The target is uridine diphosphate glucose pyrophosphatase isoform X2 from the degu, Octodon degus, possibly just one domain of it. Its site is made mostly of beta strands, with some loop residues, and the design facing it is a 91-residue minibinder.

Target sequence: MERIEGAAVGPCSGSGFLRPLRLHYRQNGVQKSWDFMKTHDSVAVLLFNSSRRSLVLVRQFRPAVYAGEVERCFPGSLAAVGQDGSLELLPALPGSVGVTVELCSGLVDQPGLSLEQVACKEAWEECGYCLAPSDLRWVATYRSNRGPARWARWGPGRRGRTHRGCAPAPGWRPGLCGQPRHPQDPQCHLWCIMVP

Starting binder: GTITLDLDLPLDDGTIKLKIIIERVEEGDRIFYKVRLQFIEGGVTRTVDVTVEYDPDSDSLTPVDVVNPDDVSTEQAVLLALALVRYVVDN

Folding the sequences together gives this model.
């Protein structure tokens, strides 16, 4: 995943993952509307290996993190998108700027799977652990903030501090997530397990 | 009480050491867990502090404060702290 070539951005329409919507409503007799982004909830799994005293994490390339780093290093790189609908080639950065190290995680995007089933599926696909739903301990449900926080990834490959990420300062939940400017903010359902 | 843990984060190009300090603090009838995560790589330490509130009536955990001066991923740090506090509460 470290070699990224020919990265280009274009308009996104018809996405199964991002659904822009407009709420129309009347508040105190006044007709109003508000735009928001409908996204999928997610599941994250903390896998602790007790015999090795280590956490099992996933190293992966995140295209949105890469694009964010390109925009940060070359301001305006994303600005041309949507003017004529064509792909716009991005300035090149090493693929490593888009690589994150994260908890095992996945989107809740398949109807018919329970949250526990999604967690077990992701643990198998990403980490190779075959788990049953009964092996999991629910930890918390956390309403994540959309936007820059999704692009600010913990990763050991980020050495030096030439640029700070655009990650918002996190706050406690009722200040950031409990009274939302974005009531559609997706939830992250966190689970944990000890494995031998 | 105060709990100290040492864990490894094994990576393809080396291992990051993770030192974890968890302190349970009561303020009135509110219960907090102050979690310090120290990521140590090549002699450089990056620290993030997460404060988690525990509600024993609902058995719920809520992150209420984060201090992240070293630009560690805030989202991942919060998720890790929540899971660590869940483990401490359960055991």
């Amino acid at each position: 995943m470290e070699r990224i070539e020919g990265a280009a951005v274009g308009p996104c329409s018809g996405s199964g993952f991002l659904r822009p919507l407009r709420l129309h409503y009347r508040q105190n007799g006044v007709q109003k509307s508000w735009d928001f982004m409908k996204t999928h909830d997610s599941v994250a799994v903390l896998l602790f290996n007790s015999s090795r005293r280590s956490l099992v994490l996933v190293r992966q390339f995140r295209p949105a993190v890469y694009a964010g780093e390109v925009e940060r290093c070359f301001p305006g790189s994303l600005a041309a998108v949507g003017q004529d609908g064509s792909l716009e080639l991005l300035p090149a950065l090493p693929g490593s700027v888009g690589v994150t190290v994260e908890l095992c995680s996945g989107l809740v995007d398949q109807p018919g799977l329970s949250l526990e089933q999604v967690a077990c599926k992701e643990a198998w696909e990403e980490c190779g652990y075959c788990l049953a739903p009964s092996d999991l301990r629910w930890v918390a449900t956390y309403r994540s903030n959309r936007g820059p926080a999704r692009w600010a990834r913990w990763g050991p490959g980020r050495r030096g501090r030439t640029h700070r990420g655009c990650a918002p300062a996190p706050g406690w939940r009722p200040g950031l997530c409990g009274q939302p400017r974005h009531p559609q903010d997706p939830q992250c359902h966190l689970w944990c397990i000890m494995v031998p | 009480g105060t709990i100290t843990l040492d864990l490894d984060l094994p990576l393809d190009d080396g291992t990051i050491k993770l030192k974890i300090i968890i302190e349970r603090v009561e303020e009135g009838d509110r219960i907090f867990y102050k979690v310090r995560l120290q990521f140590i790589e090549g002699g450089v330490t990056r620290t993030v502090d997460v404060t988690v509130e525990y509600d024993p009536d609902s058995d719920s955990l809520t992150p209420v404060d984060v201090v992240n001066p070293d630009d560690v991923s805030t989202e991942q740090a919060v998720l890790l702290a929540l899971a660590l506090v869940r483990y401490v509460v359960d055991n």

Every structure and every change in binding described here is predicted, not measured. Each trial makes substitutions in the binder and is compared with the parent sequence, meaning the best design so far.

Problem: What happens with glutamate in place of Leu5, in the first strand, and leucine in place of Tyr87, in the helix?

Solution: Predicted affinity increases, and this becomes the parent sequence. Leu5 had no lasting contact, whereas Glu5 forms a salt bridge with target Arg53. Leu87 keeps the tyrosine's contact with target Met194 and adds Cys192. The binder also shifts, leaving target Trp154 and resting more on Tyr142 and Leu46. Either substitution could be responsible.

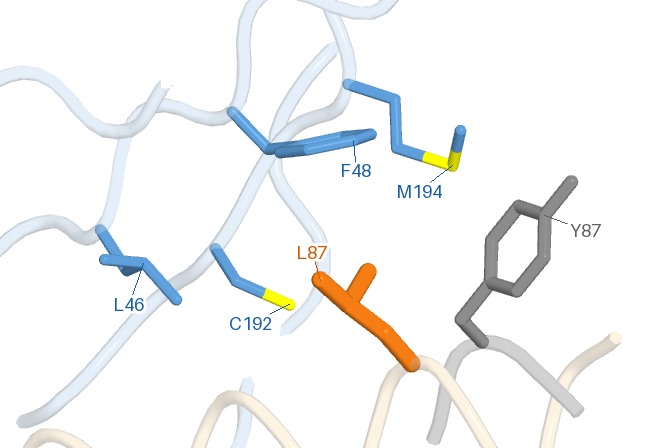
Leucine in place of Tyr87 near target Cys192 and Met194, with the old side chain gray, the new one orange and target residues blue. The close-ups each come from a single predicted structure, whose polar contacts are dashed; the text goes by what most predictions agree on, which may be fewer bonds.

Problem: How does the binder fare with valine in place of loop residue Pro69 and aspartate in place of helix residue Gln76?

Solution: It scores below the parent sequence, which stays. Gln76 lay against target Glu102 and hydrogen-bonded to the Leu103 backbone. Asp76 instead engages target Arg153 and Trp154, while contacts with Leu55 and Tyr142 are lost elsewhere. Neither residue at 69 holds the target, so the likelier cause is that a new salt bridge cannot repay what Gln76 provided.

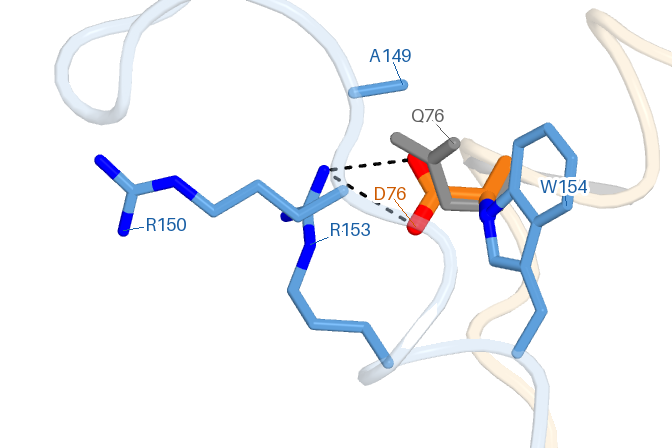
Aspartate in place of Gln76 near target Arg153 and Trp154, with the old binder overlaid on the new pose.

Problem: What follows from tryptophan in place of Val67, in the fifth strand, and tyrosine in place of Ala83, in the helix?

Solution: The variant ranks lower and is dropped. Position 67 stays off the target. Tyr83 keeps the alanine's contact with target Leu46 and reaches Cys192, but binder Asp59 loses its salt bridge to target Arg137. The large ring may push the helix out of position.

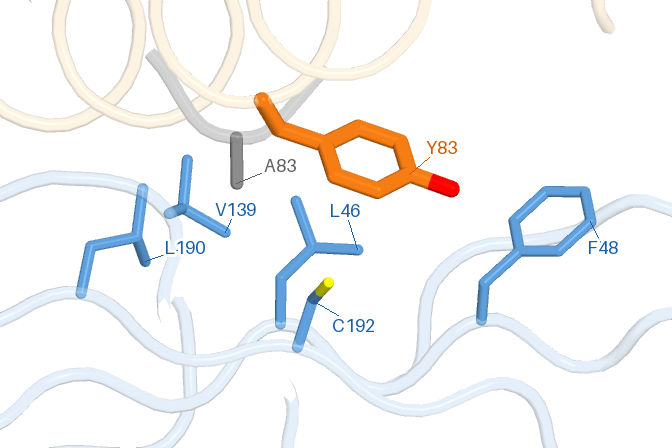
Tyrosine in place of Ala83 near target Leu46 and Cys192.

Problem: Within the helix, what comes of methionine in place of Leu80 and valine in place of Ala83?

Solution: Predicted affinity decreases sharply, so neither is kept. Met80 moves from target Leu46 to Leu57. Val83 adds target Val139, Leu190 and Cys192 to the alanine's Leu46, yet binder Asp59 loses target Arg137, and binder Pro63 and Glu75 leave target Tyr142. Crowding could explain this, and beta-branched valine also suits helices less well than alanine.

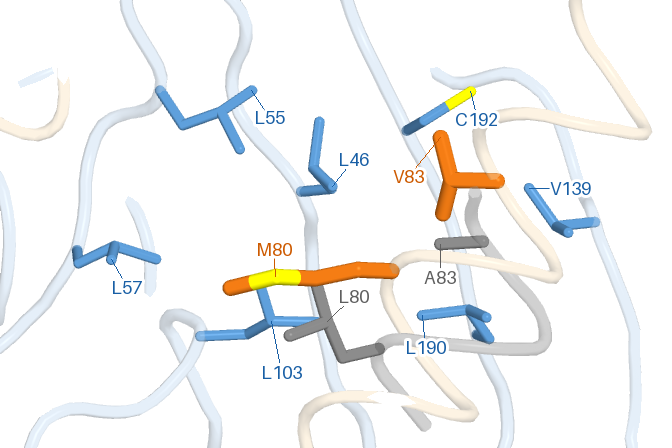
Methionine in place of Leu80 and valine in place of Ala83 among target Leu46, Leu57, Val139 and Leu190.

Problem: What does leucine in place of Glu23, in the second strand, do?

Solution: It is predicted to be harmless, but with no gain it is not adopted. Neither side chain settles against the target, which probably explains why the charge is dispensable.

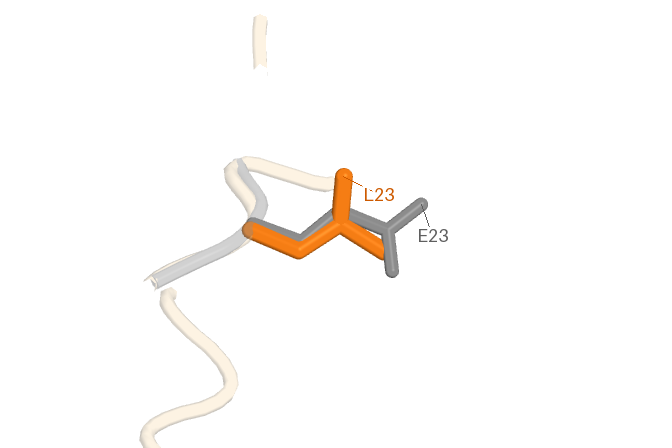
Leucine in place of Glu23, with the old binder overlaid on the new pose and no target residue nearby.

Problem: What about leucine in place of Glu5 together with valine in place of Ala83?

Solution: This design is predicted to bind far more weakly and is discarded. Leu5 only grazes target Arg53, so that salt bridge is gone. Val83 again gathers hydrophobic neighbours while binder Pro63, Glu75 and Val78 leave target Tyr142. Suspicion of valine grows, although it has not been tried alone.

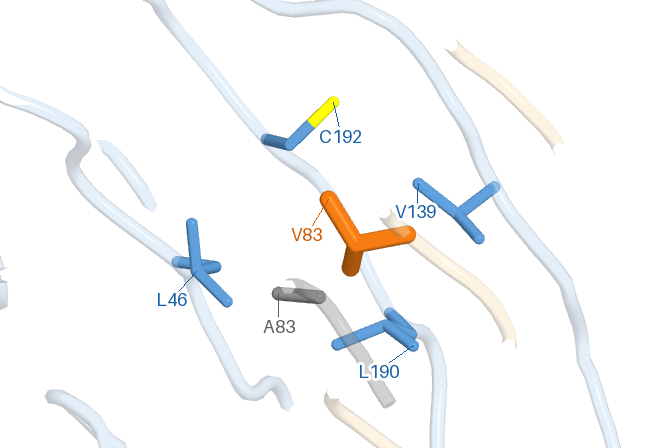
Valine in place of Ala83 among target Leu46, Val139, Leu190 and Cys192.

Problem: How do isoleucine in place of Glu23 and tyrosine in place of Thr47, in the fourth strand, compare?

Solution: They score level with the parent sequence, which is retained. Both positions remain clear of the target, so the new hydrophobic groups apparently have nothing there to bury.

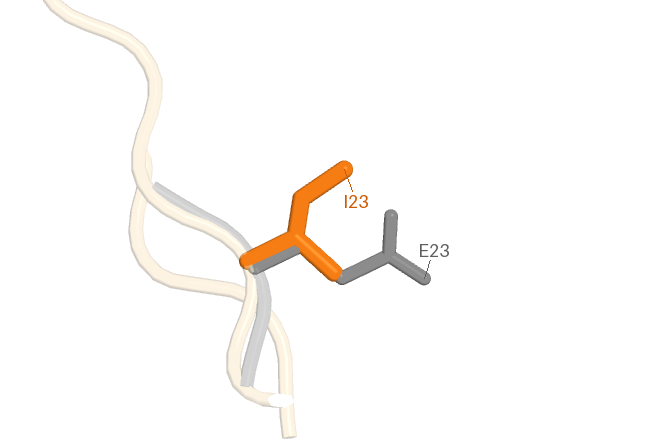
Isoleucine in place of Glu23, with the old binder overlaid on the new pose and no target residue nearby.

Problem: What results from leucine in place of Glu5 and asparagine in place of helix residue Asp90?

Solution: The pair ranks far lower and is rejected. Glu5's salt bridge to target Arg53 disappears, and neutral Asn90 merely brushes target Arg137, which Asp90 paired with. Binder Asp59 lets go of that arginine too. Lost charge pairing is a plausible cause, though the two shares cannot be separated.

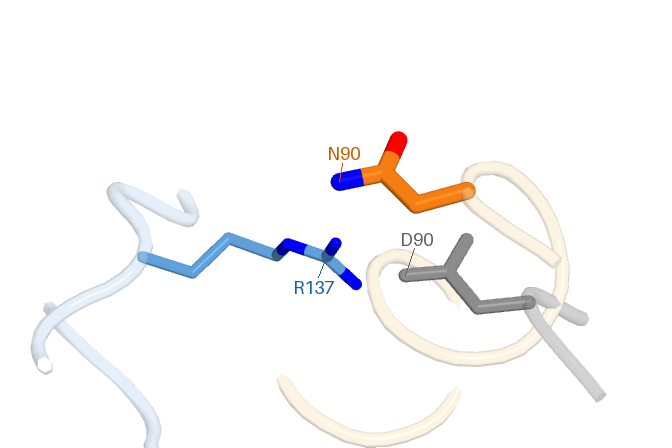
Asparagine in place of Asp90 beside target Arg137.

Problem: And with asparagine in place of both loop residue Asp13 and Asp90?

Solution: Predicted affinity decreases steeply, and the parent sequence stands. The amides give up the salt bridges to target Arg59 and Arg137, respectively. Binder Asp12 takes over at Arg59, but binder Asp59 again loses Arg137. With Asn90 common to two large losses, the charge at 90 probably matters.

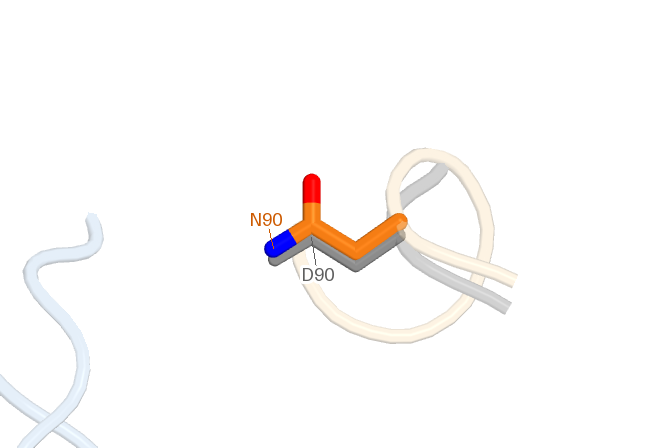
Asparagine in place of Asp90, with the old binder overlaid on the new pose and no target residue close enough to draw.

Problem: What is the effect of serine in place of Asp65, in the fifth strand, and aspartate in place of Pro69?

Solution: Predicted affinity is essentially unchanged, and neither is carried forward. Position 65 has no partner either way. Asp69 only skims target Arg159, seemingly too loosely to help.

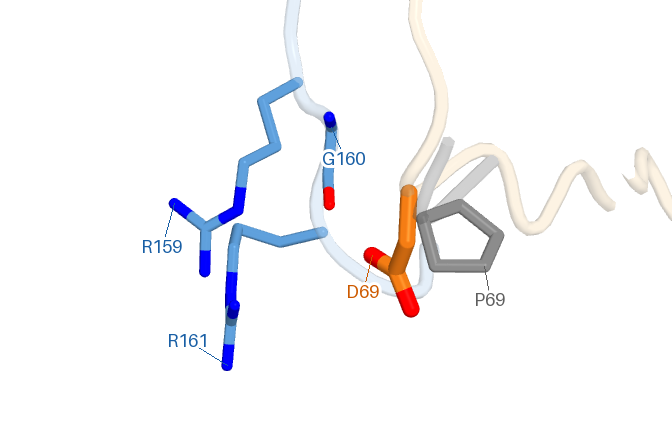
Aspartate in place of Pro69 near target Arg159 and Arg161, with the old binder overlaid on the new pose.

Problem: Where does isoleucine in place of Thr2, in the first strand, leave the design?

Solution: It ranks alongside the parent sequence and is set aside. Neither residue makes a persistent contact with the target.

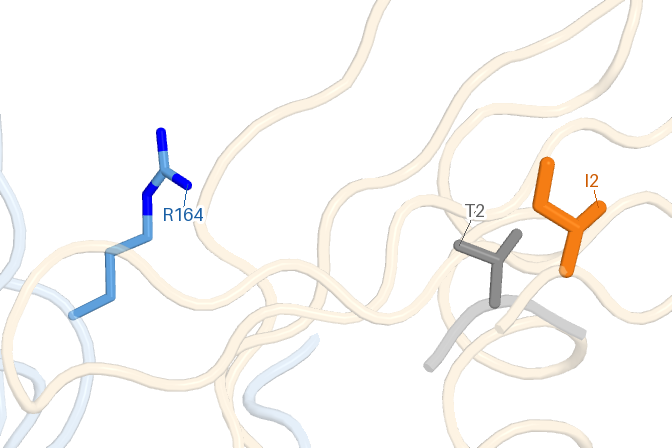
Isoleucine in place of Thr2, with target Arg164 nearby.

Problem: What happens with histidine in place of Arg36, in the third strand, and glutamine in place of Leu80?

Solution: The pair is predicted to be harmless, without displacing the parent sequence. Position 36 stays outside the interface. Gln80 trades target Leu46 for Leu103, and some packing on Leu55 and Tyr142 is lost elsewhere. The contacts do not explain why this costs so little, but position 80 appears adaptable.

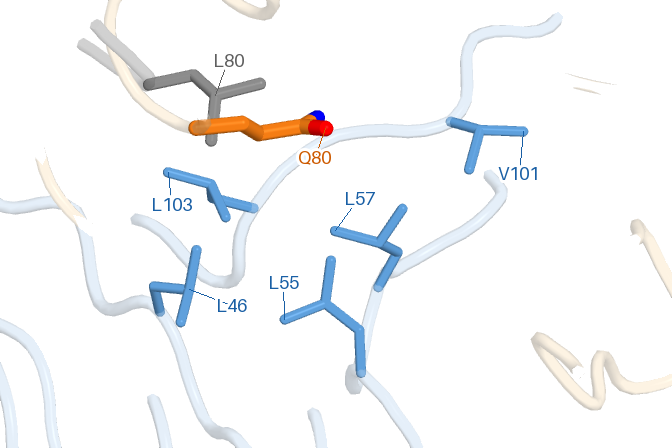
Glutamine in place of Leu80 near target Leu46 and Leu103.

Problem: How about glutamate in place of Asp6, in the first strand, and aspartate in place of Glu41, in the third?

Solution: The variant scores about the same and is not kept. Both acids at 6 only brush target Arg53. The shorter Asp41 loses the salt bridge to target Arg59, which may be affordable because binder Asp13 also pairs with that arginine in the parent sequence.

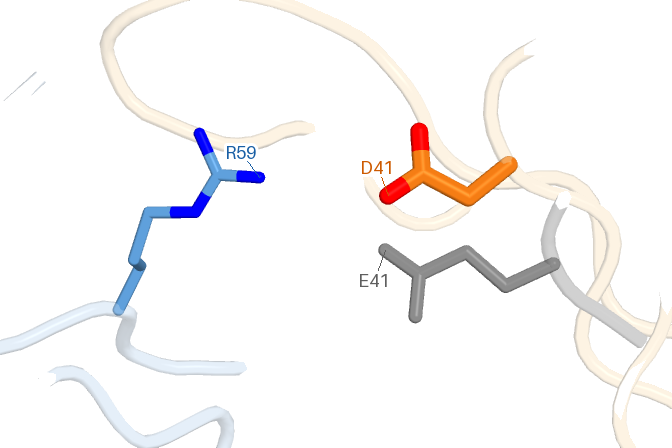
Aspartate in place of Glu41 near target Arg59.

Problem: What comes of isoleucine in place of Val67 and leucine in place of helix residue Arg86?

Solution: The design scores far below the parent sequence and is abandoned. Arg86 lay against target Arg137, Val139 and Cys192, despite the like charge of the first. The variant cannot be placed reliably on the target, so its contacts are unknown. Losing the arginine's long side chain is a reasonable suspect, but Ile67 is not cleared.

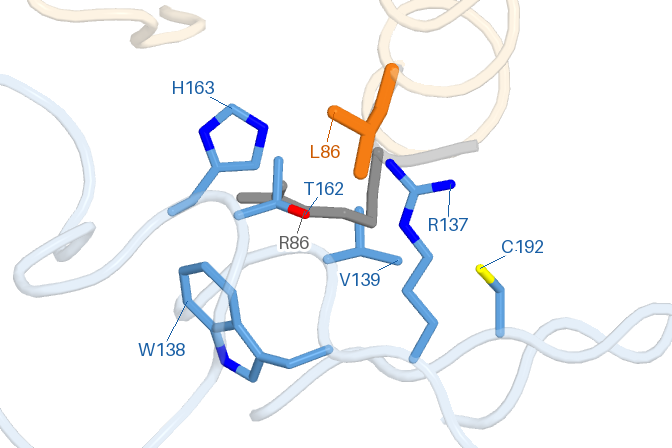
Leucine in place of Arg86, with target Arg137, Val139 and Cys192.

Problem: What does arginine in place of Pro69 do?

Solution: It is predicted to be neutral, so the proline stays. Arg69 finds no partner on the target, and binder Phe39 meets target Trp154 without evident benefit. This loop position seems to accept either charge.

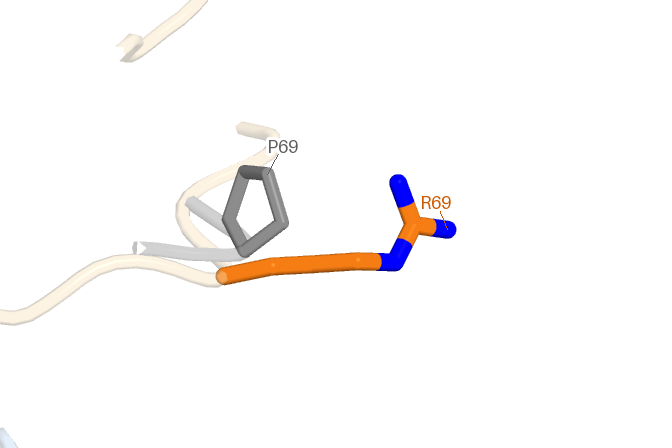
Arginine in place of Pro69, with the old binder overlaid on the new pose and no target residue nearby.

Problem: What follows from valine in place of Leu9, in the first strand?

Solution: The binder is predicted to bind more tightly and becomes the parent sequence. Leu9 touched target Leu55 and Leu57. Val9 keeps only Leu57, while binder Leu11 gains target Val58. Smaller and well suited to strands, valine may let this segment sit better.

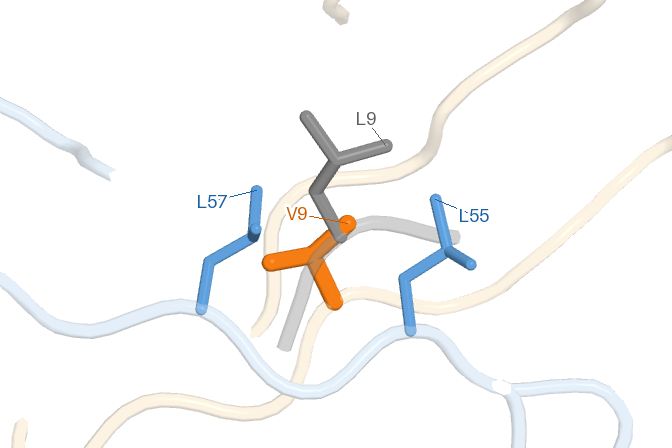
Valine in place of Leu9 beside target Leu55 and Leu57.

That design is the overall best. It carries Glu5, Val9 and Leu87, ranks far higher than the start, and has a confidently predicted interface.

Final binder: GTITEDLDVPLDDGTIKLKIIIERVEEGDRIFYKVRLQFIEGGVTRTVDVTVEYDPDSDSLTPVDVVNPDDVSTEQAVLLALALVRLVVDN

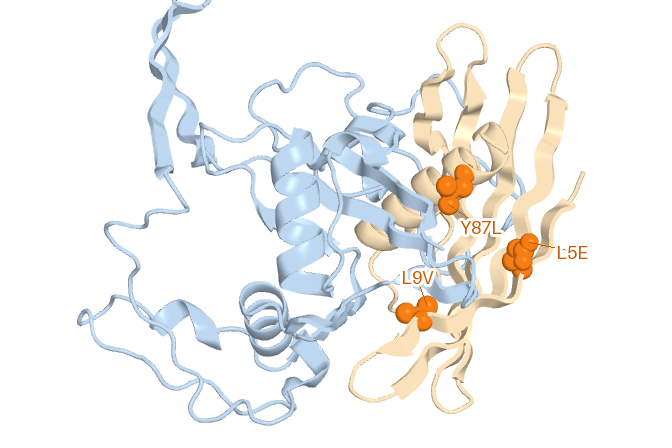
The final complex, with the target pale blue, the binder pale orange and the side chains that differ from the start as orange spheres.

What does this target want? The predictions favor a binder strand that pairs through Asp8 with the backbone of target Arg53 and Leu55, with hydrophobic Leu7, Val9 and Leu11 alongside. They favor a helix that lays Leu79, Leu82, a small Ala83 and Leu87 across target Leu46, Leu103, Leu190 and Cys192, while binder Pro63, Glu75 and Val78 cover target Tyr142. Acids meet the target's arginines: Glu5 at Arg53, Asp13 at Arg59, and Asp59 and Asp90 at Arg137. Binder Gln76 and Arg86 look worth keeping.

On the evidence of paired substitutions, the predictions disfavor enlarging position 83, neutralizing 90, aspartate at 76 and leucine at 86. Changes at 2, 23, 47 and 69, outside the interface, bring no predicted gain.